Mutating a minibinder against an archaeal winged helix protein

The target is an ArnR1-like winged helix-turn-helix domain-containing protein from a Nitrososphaerota archaeon.

Target sequence: MIRRSKLEVFMDIMKVVAEEREMRRTRIMYKANLAWKVLNEALDSMEKRGMLQSEETPSGVFVKLTPTGKEILDRFCEVESVFVERTDAAIQLMYPTTKMNALR

Starting minibinder: GVSRKKVFDFLDELDKEDDKREIAELAEDFIDDNLLKLPRDKSADAIAGLLNAQKPEYSAEKSKQELKRVIKNAFLQ

Co-folded model of the target and the binder:
Amino acid sequence: MIRRSKLEVFMDIMKVVAEEREMRRTRIMYKANLAWKVLNEALDSMEKRGMLQSEETPSGVFVKLTPTGKEILDRFCEVESVFVERTDAAIQLMYPTTKMNALR
Amino acid sequence: GVSRKKVFDFLDELDKEDDKREIAELAEDFIDDNLLKLPRDKSADAIAGLLNAQKPEYSAEKSKQELKRVIKNAFLQ
């Protein structure tokens, strides 16, 4: 299995955390399909950059995107969708019946 | 915005690195740290450059030159 790049891991984490207002690290781990060590290293790096933050609550520690993180994610998603869209169009020309789920 | 001196200093730092993974990580860090200081069209160009430089067929040198070009265009023009 090809290992995801640092950028791909950051994007996957941000997309996962954006699904809910806030999220526990263990929930992020299974949704992003990351080993615990890899997840925590990525989360620590992203917190250092101000992209997300951990909050302690009576219910536990939760992770959420900062406004900076949301804007960065938005910019990445805009570019990524154009990039994927061109790839999807090429695949459709080769396979008229769509197999776009295999690209995600 | 980002000063021209800071950009040139970073480009010199990037040029010293020979490992593809380290080159990518240095450039990702720089762009991530400064992304929101760019106009939206320039930030999109920088992000596209990051995605292109990750292509497995790119050598370390090709990735480095692509990332240097992208950073110059986004931050110095």

Every structure and change in binding described here is a computed prediction, with no measurement behind it.

Round 1 makes the binder mutation L36P, and computed binding drops sharply. L36 sits in the binder's second helix and rests against the target's T68, E71, I72 and R75. With proline there, the calculation cannot settle on a bound arrangement. Proline has less reach than leucine and no backbone NH for helical hydrogen bonding, so it probably harms both the contact and the helix.

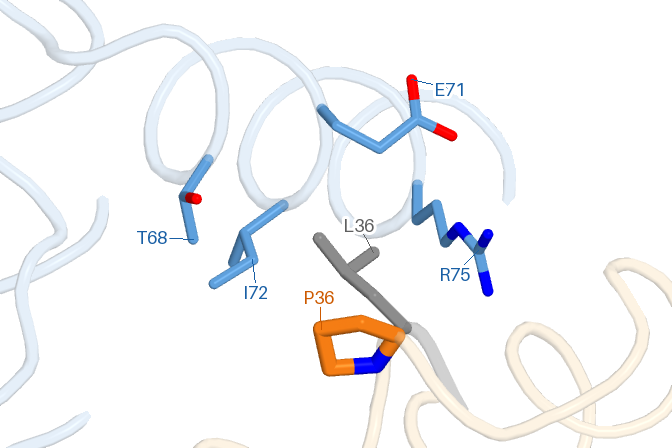
L36P laid onto the earlier pose near T68, E71, I72 and R75, with the old side chain in gray, the new one in orange and target residues in blue. These views use one predicted model apiece and draw its polar contacts as dashes; a bond that most other predictions lack is treated as absent in the text.

Round 2 tries I47T, which ranks far below the starting design. From the binder's third helix, I47 lies against the target's R75, F76 and V79, and the threonine variant has no reliable placement. Threonine keeps the branched shape but is shorter and carries a hydroxyl, likely a poor trade beside two hydrophobic side chains.

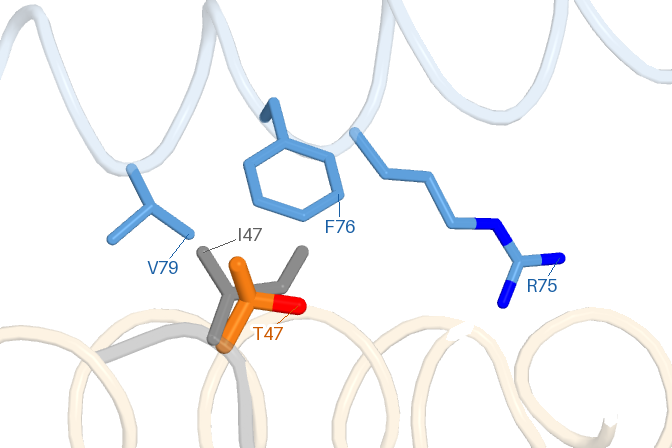
I47T overlaid on the earlier pose, with the target's R75, F76 and V79.

In round 3, L36Y is strongly disfavored by the calculation. The leucine's fit against the target's T68, E71, I72 and R75 again gives way to an uncertain complex. Tyrosine is a much more comfortable helix residue than proline, but its rigid ring may be too bulky here. Together, the two variants suggest that this spot suits leucine's size and shape.

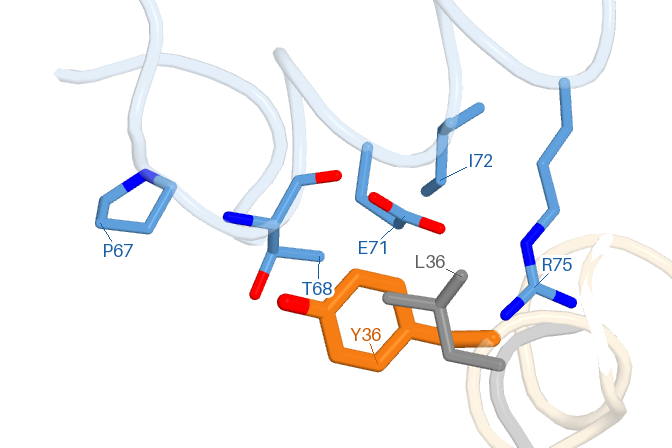
L36Y overlaid on the earlier pose, beside the target's P67, T68, E71, I72 and R75.

Round 4 brings K20L, and the design ranks lower. K20, in the binder's second helix, has no consistent contact with the target, yet the leucine variant cannot be docked with confidence. The contacts do not explain this result.

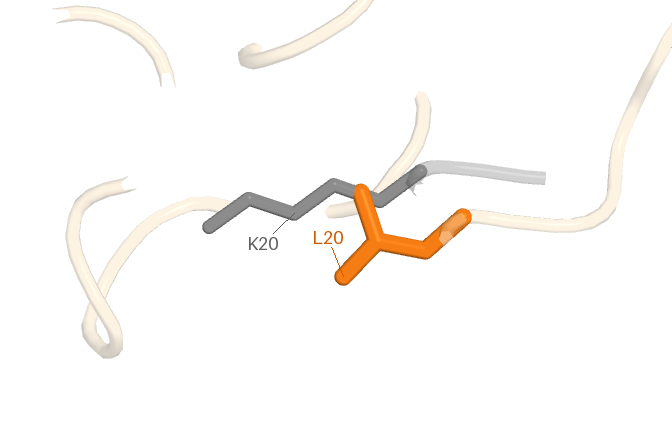
K20L, with no target residue near enough to show.

With L38A in round 5, computed binding falls a long way. L38 lies in the loop between the binder's second and third helices, where its backbone forms a hydrogen bond to the target's R75. The alanine variant yields no dependable complex. Alanine has the same backbone groups, so any effect on that bond is presumably indirect, and the cause is unclear. The starting design remains the current lead.

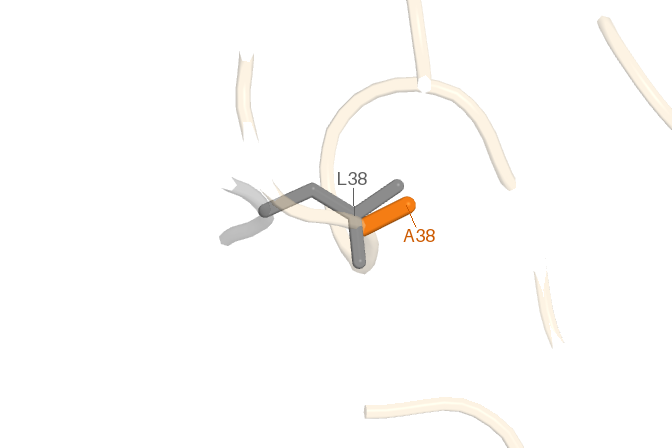
L38A, with no target residue within drawing range.

Round 6 tests D32F, and computed binding goes up. The aspartate, in the binder's second helix, only grazes the target's F10, R49, I72 and F76. Phenylalanine settles against L7, F10, M11 and M51, so the likely benefit is that an aromatic ring replaces a charge facing a largely hydrophobic patch. The binder's L51 also reaches the target's L7, while the E25 contact with K6, the L35 side-chain contact with R75 and the Q54 hydrogen bond to S5 drop out. D32F is carried forward into the current lead.

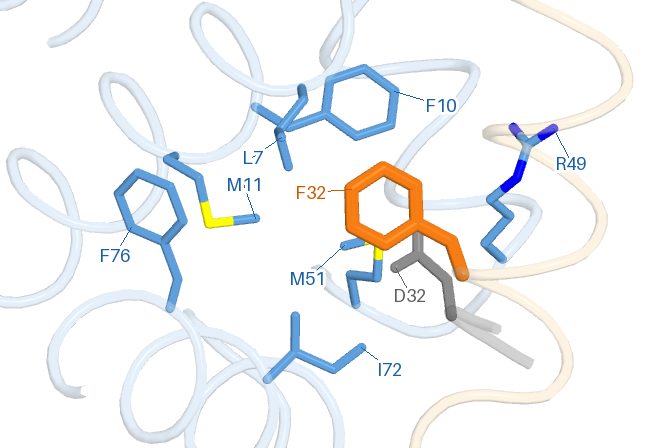
D32F among the target's L7, F10, M11, R49, M51, I72 and F76.

R40A, in round 7, ranks below the current lead. In the binder's third helix, R40 forms salt bridges with the target's E71, D74 and E78 and leans on R75, despite their shared charge. Alanine merely brushes R75, and the binder also loses L35's backbone hydrogen bond to that residue and S43's snug fit against it. The result suggests that reaching the acidic cluster is worth the nearby repulsion.

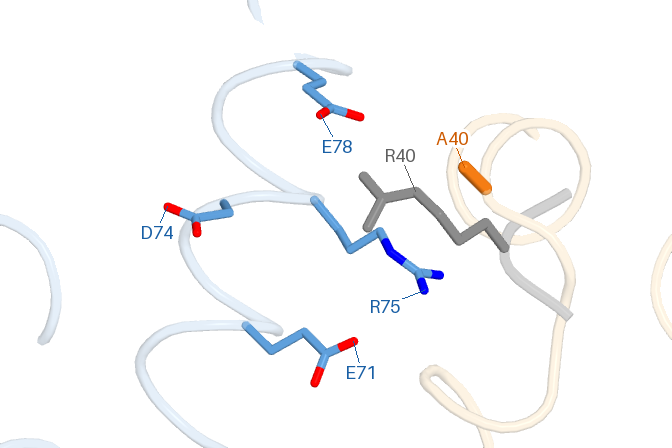
R40A with the target's E71, D74, R75 and E78.

Round 8 enlarges the aromatic ring with F32W, and the calculation disfavors it. Tryptophan keeps the phenylalanine's contacts with the target's L7, F10, M11 and M51 and adds R49 and I72. However, the backbone hydrogen bonds from the binder's L35 and L38 to R75 both disappear. The bigger ring may nudge the helix end and loop out of position, a reminder that touching more of the target need not mean fitting it better.

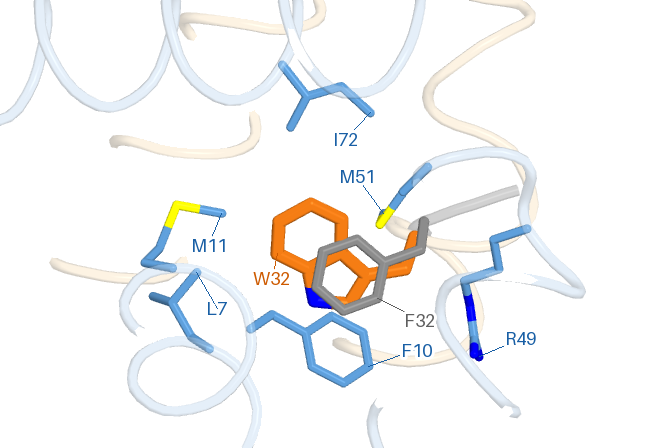
F32W beside the target's L7, F10, M11, R49, M51 and I72.

Computed binding goes down with R40P in round 9. Proline still rests on the target's R75, but the salt bridges to E71, D74 and E78 are gone, as is the backbone hydrogen bond from the binder's L35 to R75. Since alanine fares similarly, the missing positive side chain is a simpler explanation than anything peculiar to proline.

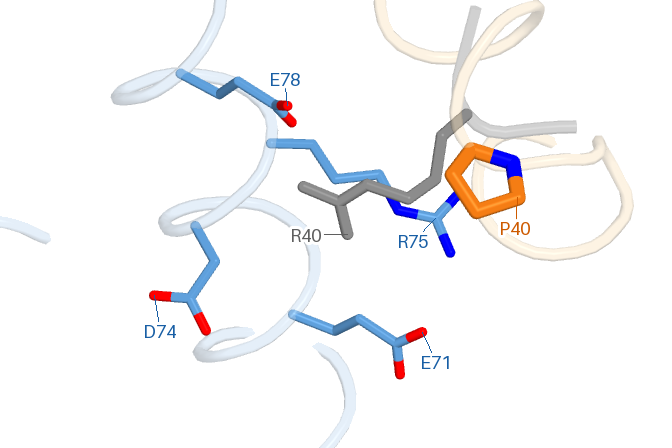
R40P near the target's E71, D74, R75 and E78.

Round 10 reverses a charge with E22K, and the design ranks higher. Neither glutamate nor lysine at this position in the binder's second helix makes lasting contact with the target, and the only interface change is that the binder's L51 leaves the target's L7. The contacts offer no explanation, though a lysine might ease repulsion within this acid-rich helix. The current lead becomes D32F/E22K.

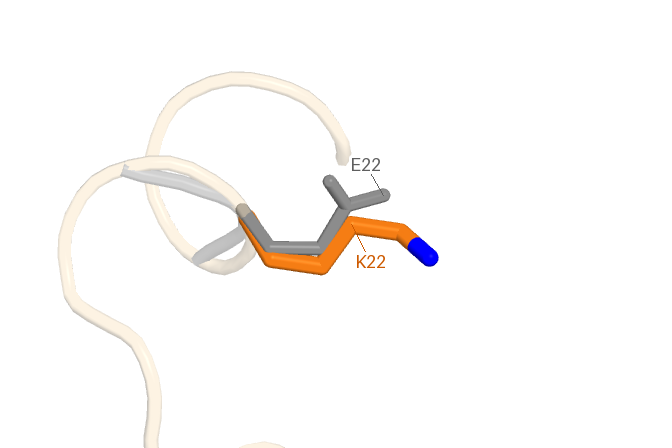
E22K, with the old binder laid onto the new pose and no target residue close enough to draw.

K55M, in round 11, leaves computed binding about where it was. K55 sits in the loop after the binder's third helix and just skims the target's F83, while methionine finds no regular partner. Such a glancing contact appears to contribute little, and the lysine stays.

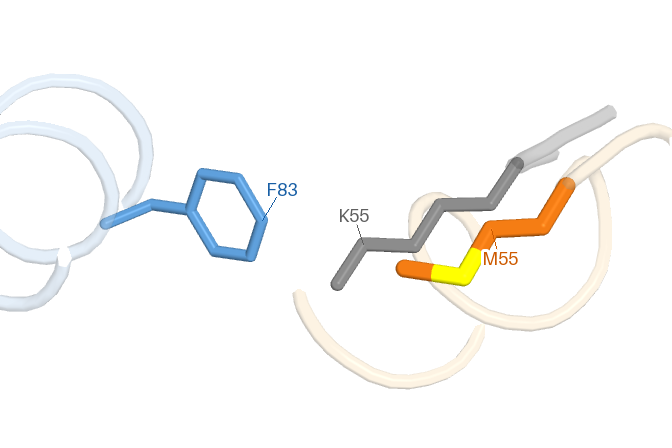
K55M and the target's F83.

Round 12 introduces A46V, and computed binding rises substantially. Neither alanine nor valine at this third-helix position holds a contact with the target, so the effect is probably indirect. The binder's L35 moves from the target's I72 to F76, E28 comes to rest on K6, and R21 approaches the similarly charged R3. Valine may fill space within the binder and adjust how its helices meet the target, but the contacts cannot establish that. The current lead is now D32F/E22K/A46V.

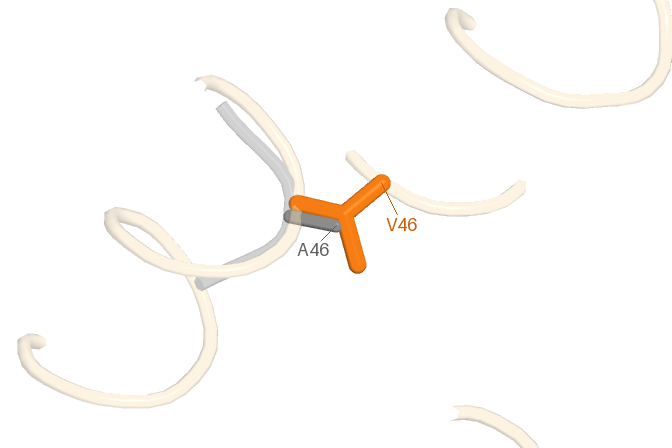
A46V, with no target residue near enough to appear.

In round 13, S43V ranks far lower. S43, in the binder's third helix, forms a hydrogen bond with the target's R75, whereas valine can only press against it. The binder's F32, L35 and L51 gain contacts with R49, I72 and L7 respectively, but E25 loses its salt bridge to K6 and E28 comes away from L7. Trading a small hydroxyl for a branched hydrocarbon seems to cost the hydrogen bond and unsettle the fit farther away.

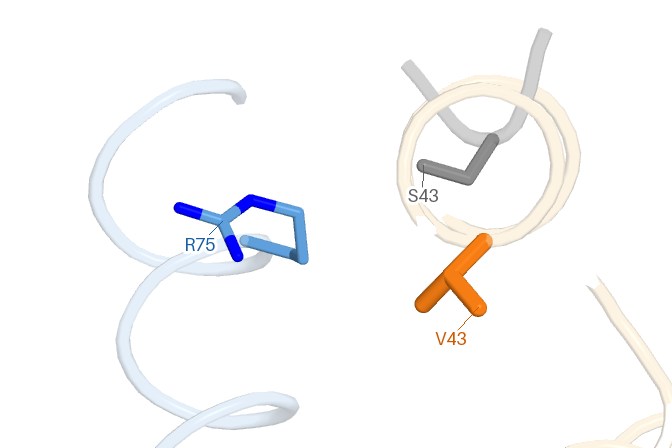
S43V next to the target's R75.

Round 14 tries N52L, which ranks about level with the current lead. The asparagine, in the binder's third helix, makes only slight contact with the target's F83. Leucine lies against F83, D88, I91 and Q92, while the binder's A44 meets Y95 and A48 meets both F83 and Y95. The interface spreads toward the target's C-terminal end without a predicted benefit, perhaps because that stretch is loosely held. The mutation is not kept.

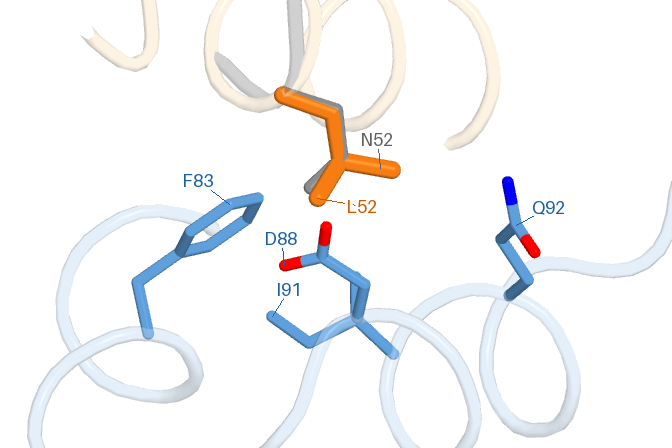
N52L with the target's F83, D88, I91 and Q92, the old binder laid onto the new pose.

The calculation heavily disfavors L50P in round 15. L50 reaches from the binder's third helix to the target's L7 and F76, while proline hardly reaches L7. The binder's D29 gains contact with R49, and L35 with I72 and R75, but E25 loses its salt bridge to K6 and E28 its hydrogen bond to the L7 backbone. Lost hydrophobic contact and a distorted helix are both plausible causes, and this mutation cannot separate them.

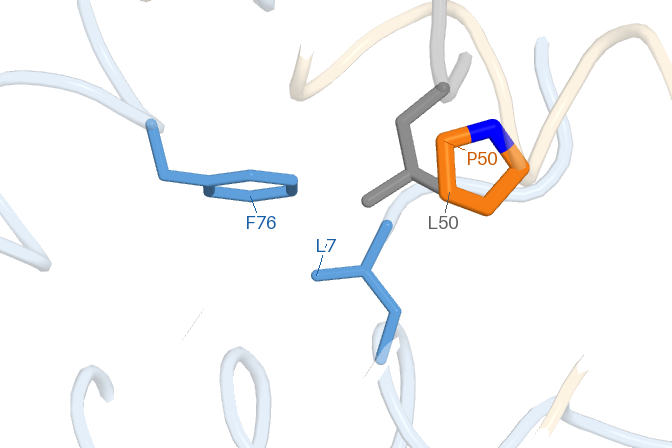
L50P facing the target's L7 and F76.

Round 16 makes S43R, and computed binding goes down steeply. The serine's hydrogen bond to the target's R75 is lost, the arginine only grazes E71, and the binder shifts on the target. Its L35 picks up I72 and its L51 picks up L7 and F76, while E25 and E28 both let go of K6. Charge repulsion from R75 may contribute, but neutral valine also ranks far lower, so the shared problem is more likely added bulk and the missing hydroxyl.

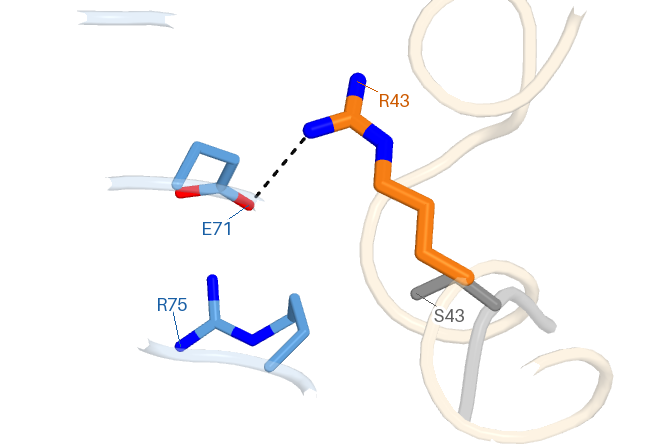
S43R with the target's E71 and R75.

L38G, in round 17, makes little difference to the ranking and is not carried forward. Glycine gives up the loop's backbone hydrogen bond to the target's R75. The binder's S43 fits more closely against R75, while L35 leaves F76 and R40 loses its salt bridges to D74 and E78. This lead therefore seems able to spare both the leucine and some of R40's pairings. The contrast with L38A could reflect glycine's flexibility or the mutations gained since round 5, as the two were tested on different designs.

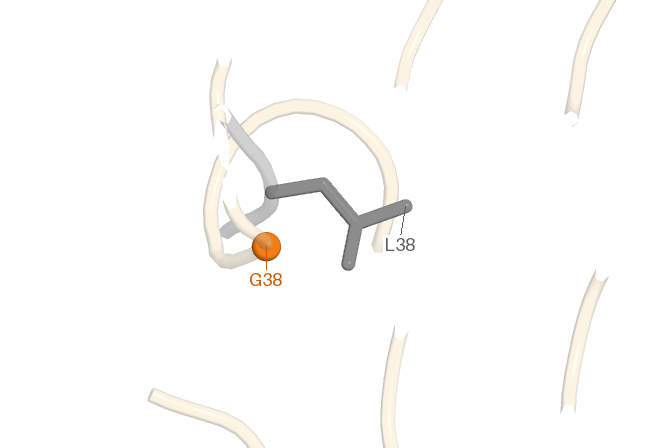
L38G, with no target residue close enough to be shown.

The best design overall is D32F/E22K/A46V, which ranks far above the start and has a confidently predicted interface.

Final sequence: GVSRKKVFDFLDELDKEDDKRKIAELAEDFIFDNLLKLPRDKSADVIAGLLNAQKPEYSAEKSKQELKRVIKNAFLQ

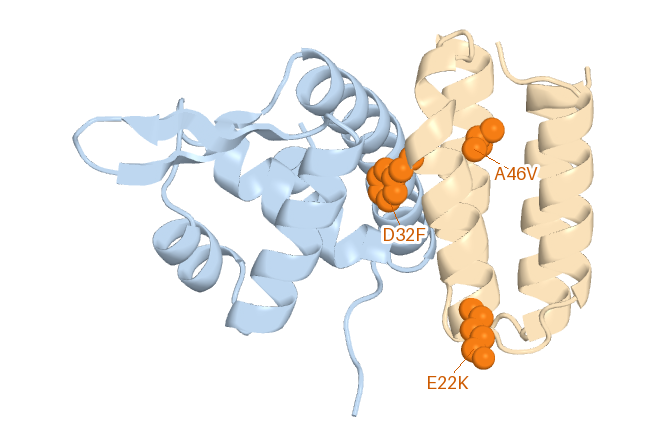
The whole final complex, with the target in pale blue, the binder in pale orange and the side chains that differ from the start as orange spheres.

For this target, the predictions favor a hydrophobic center with well-fitted side chains. Binder position 32 does best with phenylalanine, which in the final model covers the target's L7, F10, M51, I72 and F76. Leucine at 36 suits the surface around T68 and I72, isoleucine at 47 suits F76 and V79, and leucine at 50 spans L7 and F76.

At the edges, they favor a small hydrogen-bonding serine at 43 beside the target's R75 and a long, positive arginine at 40 facing E71, D74 and E78. The binder's acidic E25, D29 and D33 complement the target's K6 and R49 in the final model, though none is tested directly. Away from the interface, valine at 46, lysine at 22 and the original lysine at 20 are preferred, for reasons the contacts leave open.

The calculations argue against proline at 36, 40 or 50, oversized rings at 32 or 36, a smaller polar residue at 47 and added bulk at 43. They also disfavor alanine at 40 and, in the starting design, at 38. Hydrophobic substitutions near the target's F83 bring no predicted gain, even when they enlarge the interface.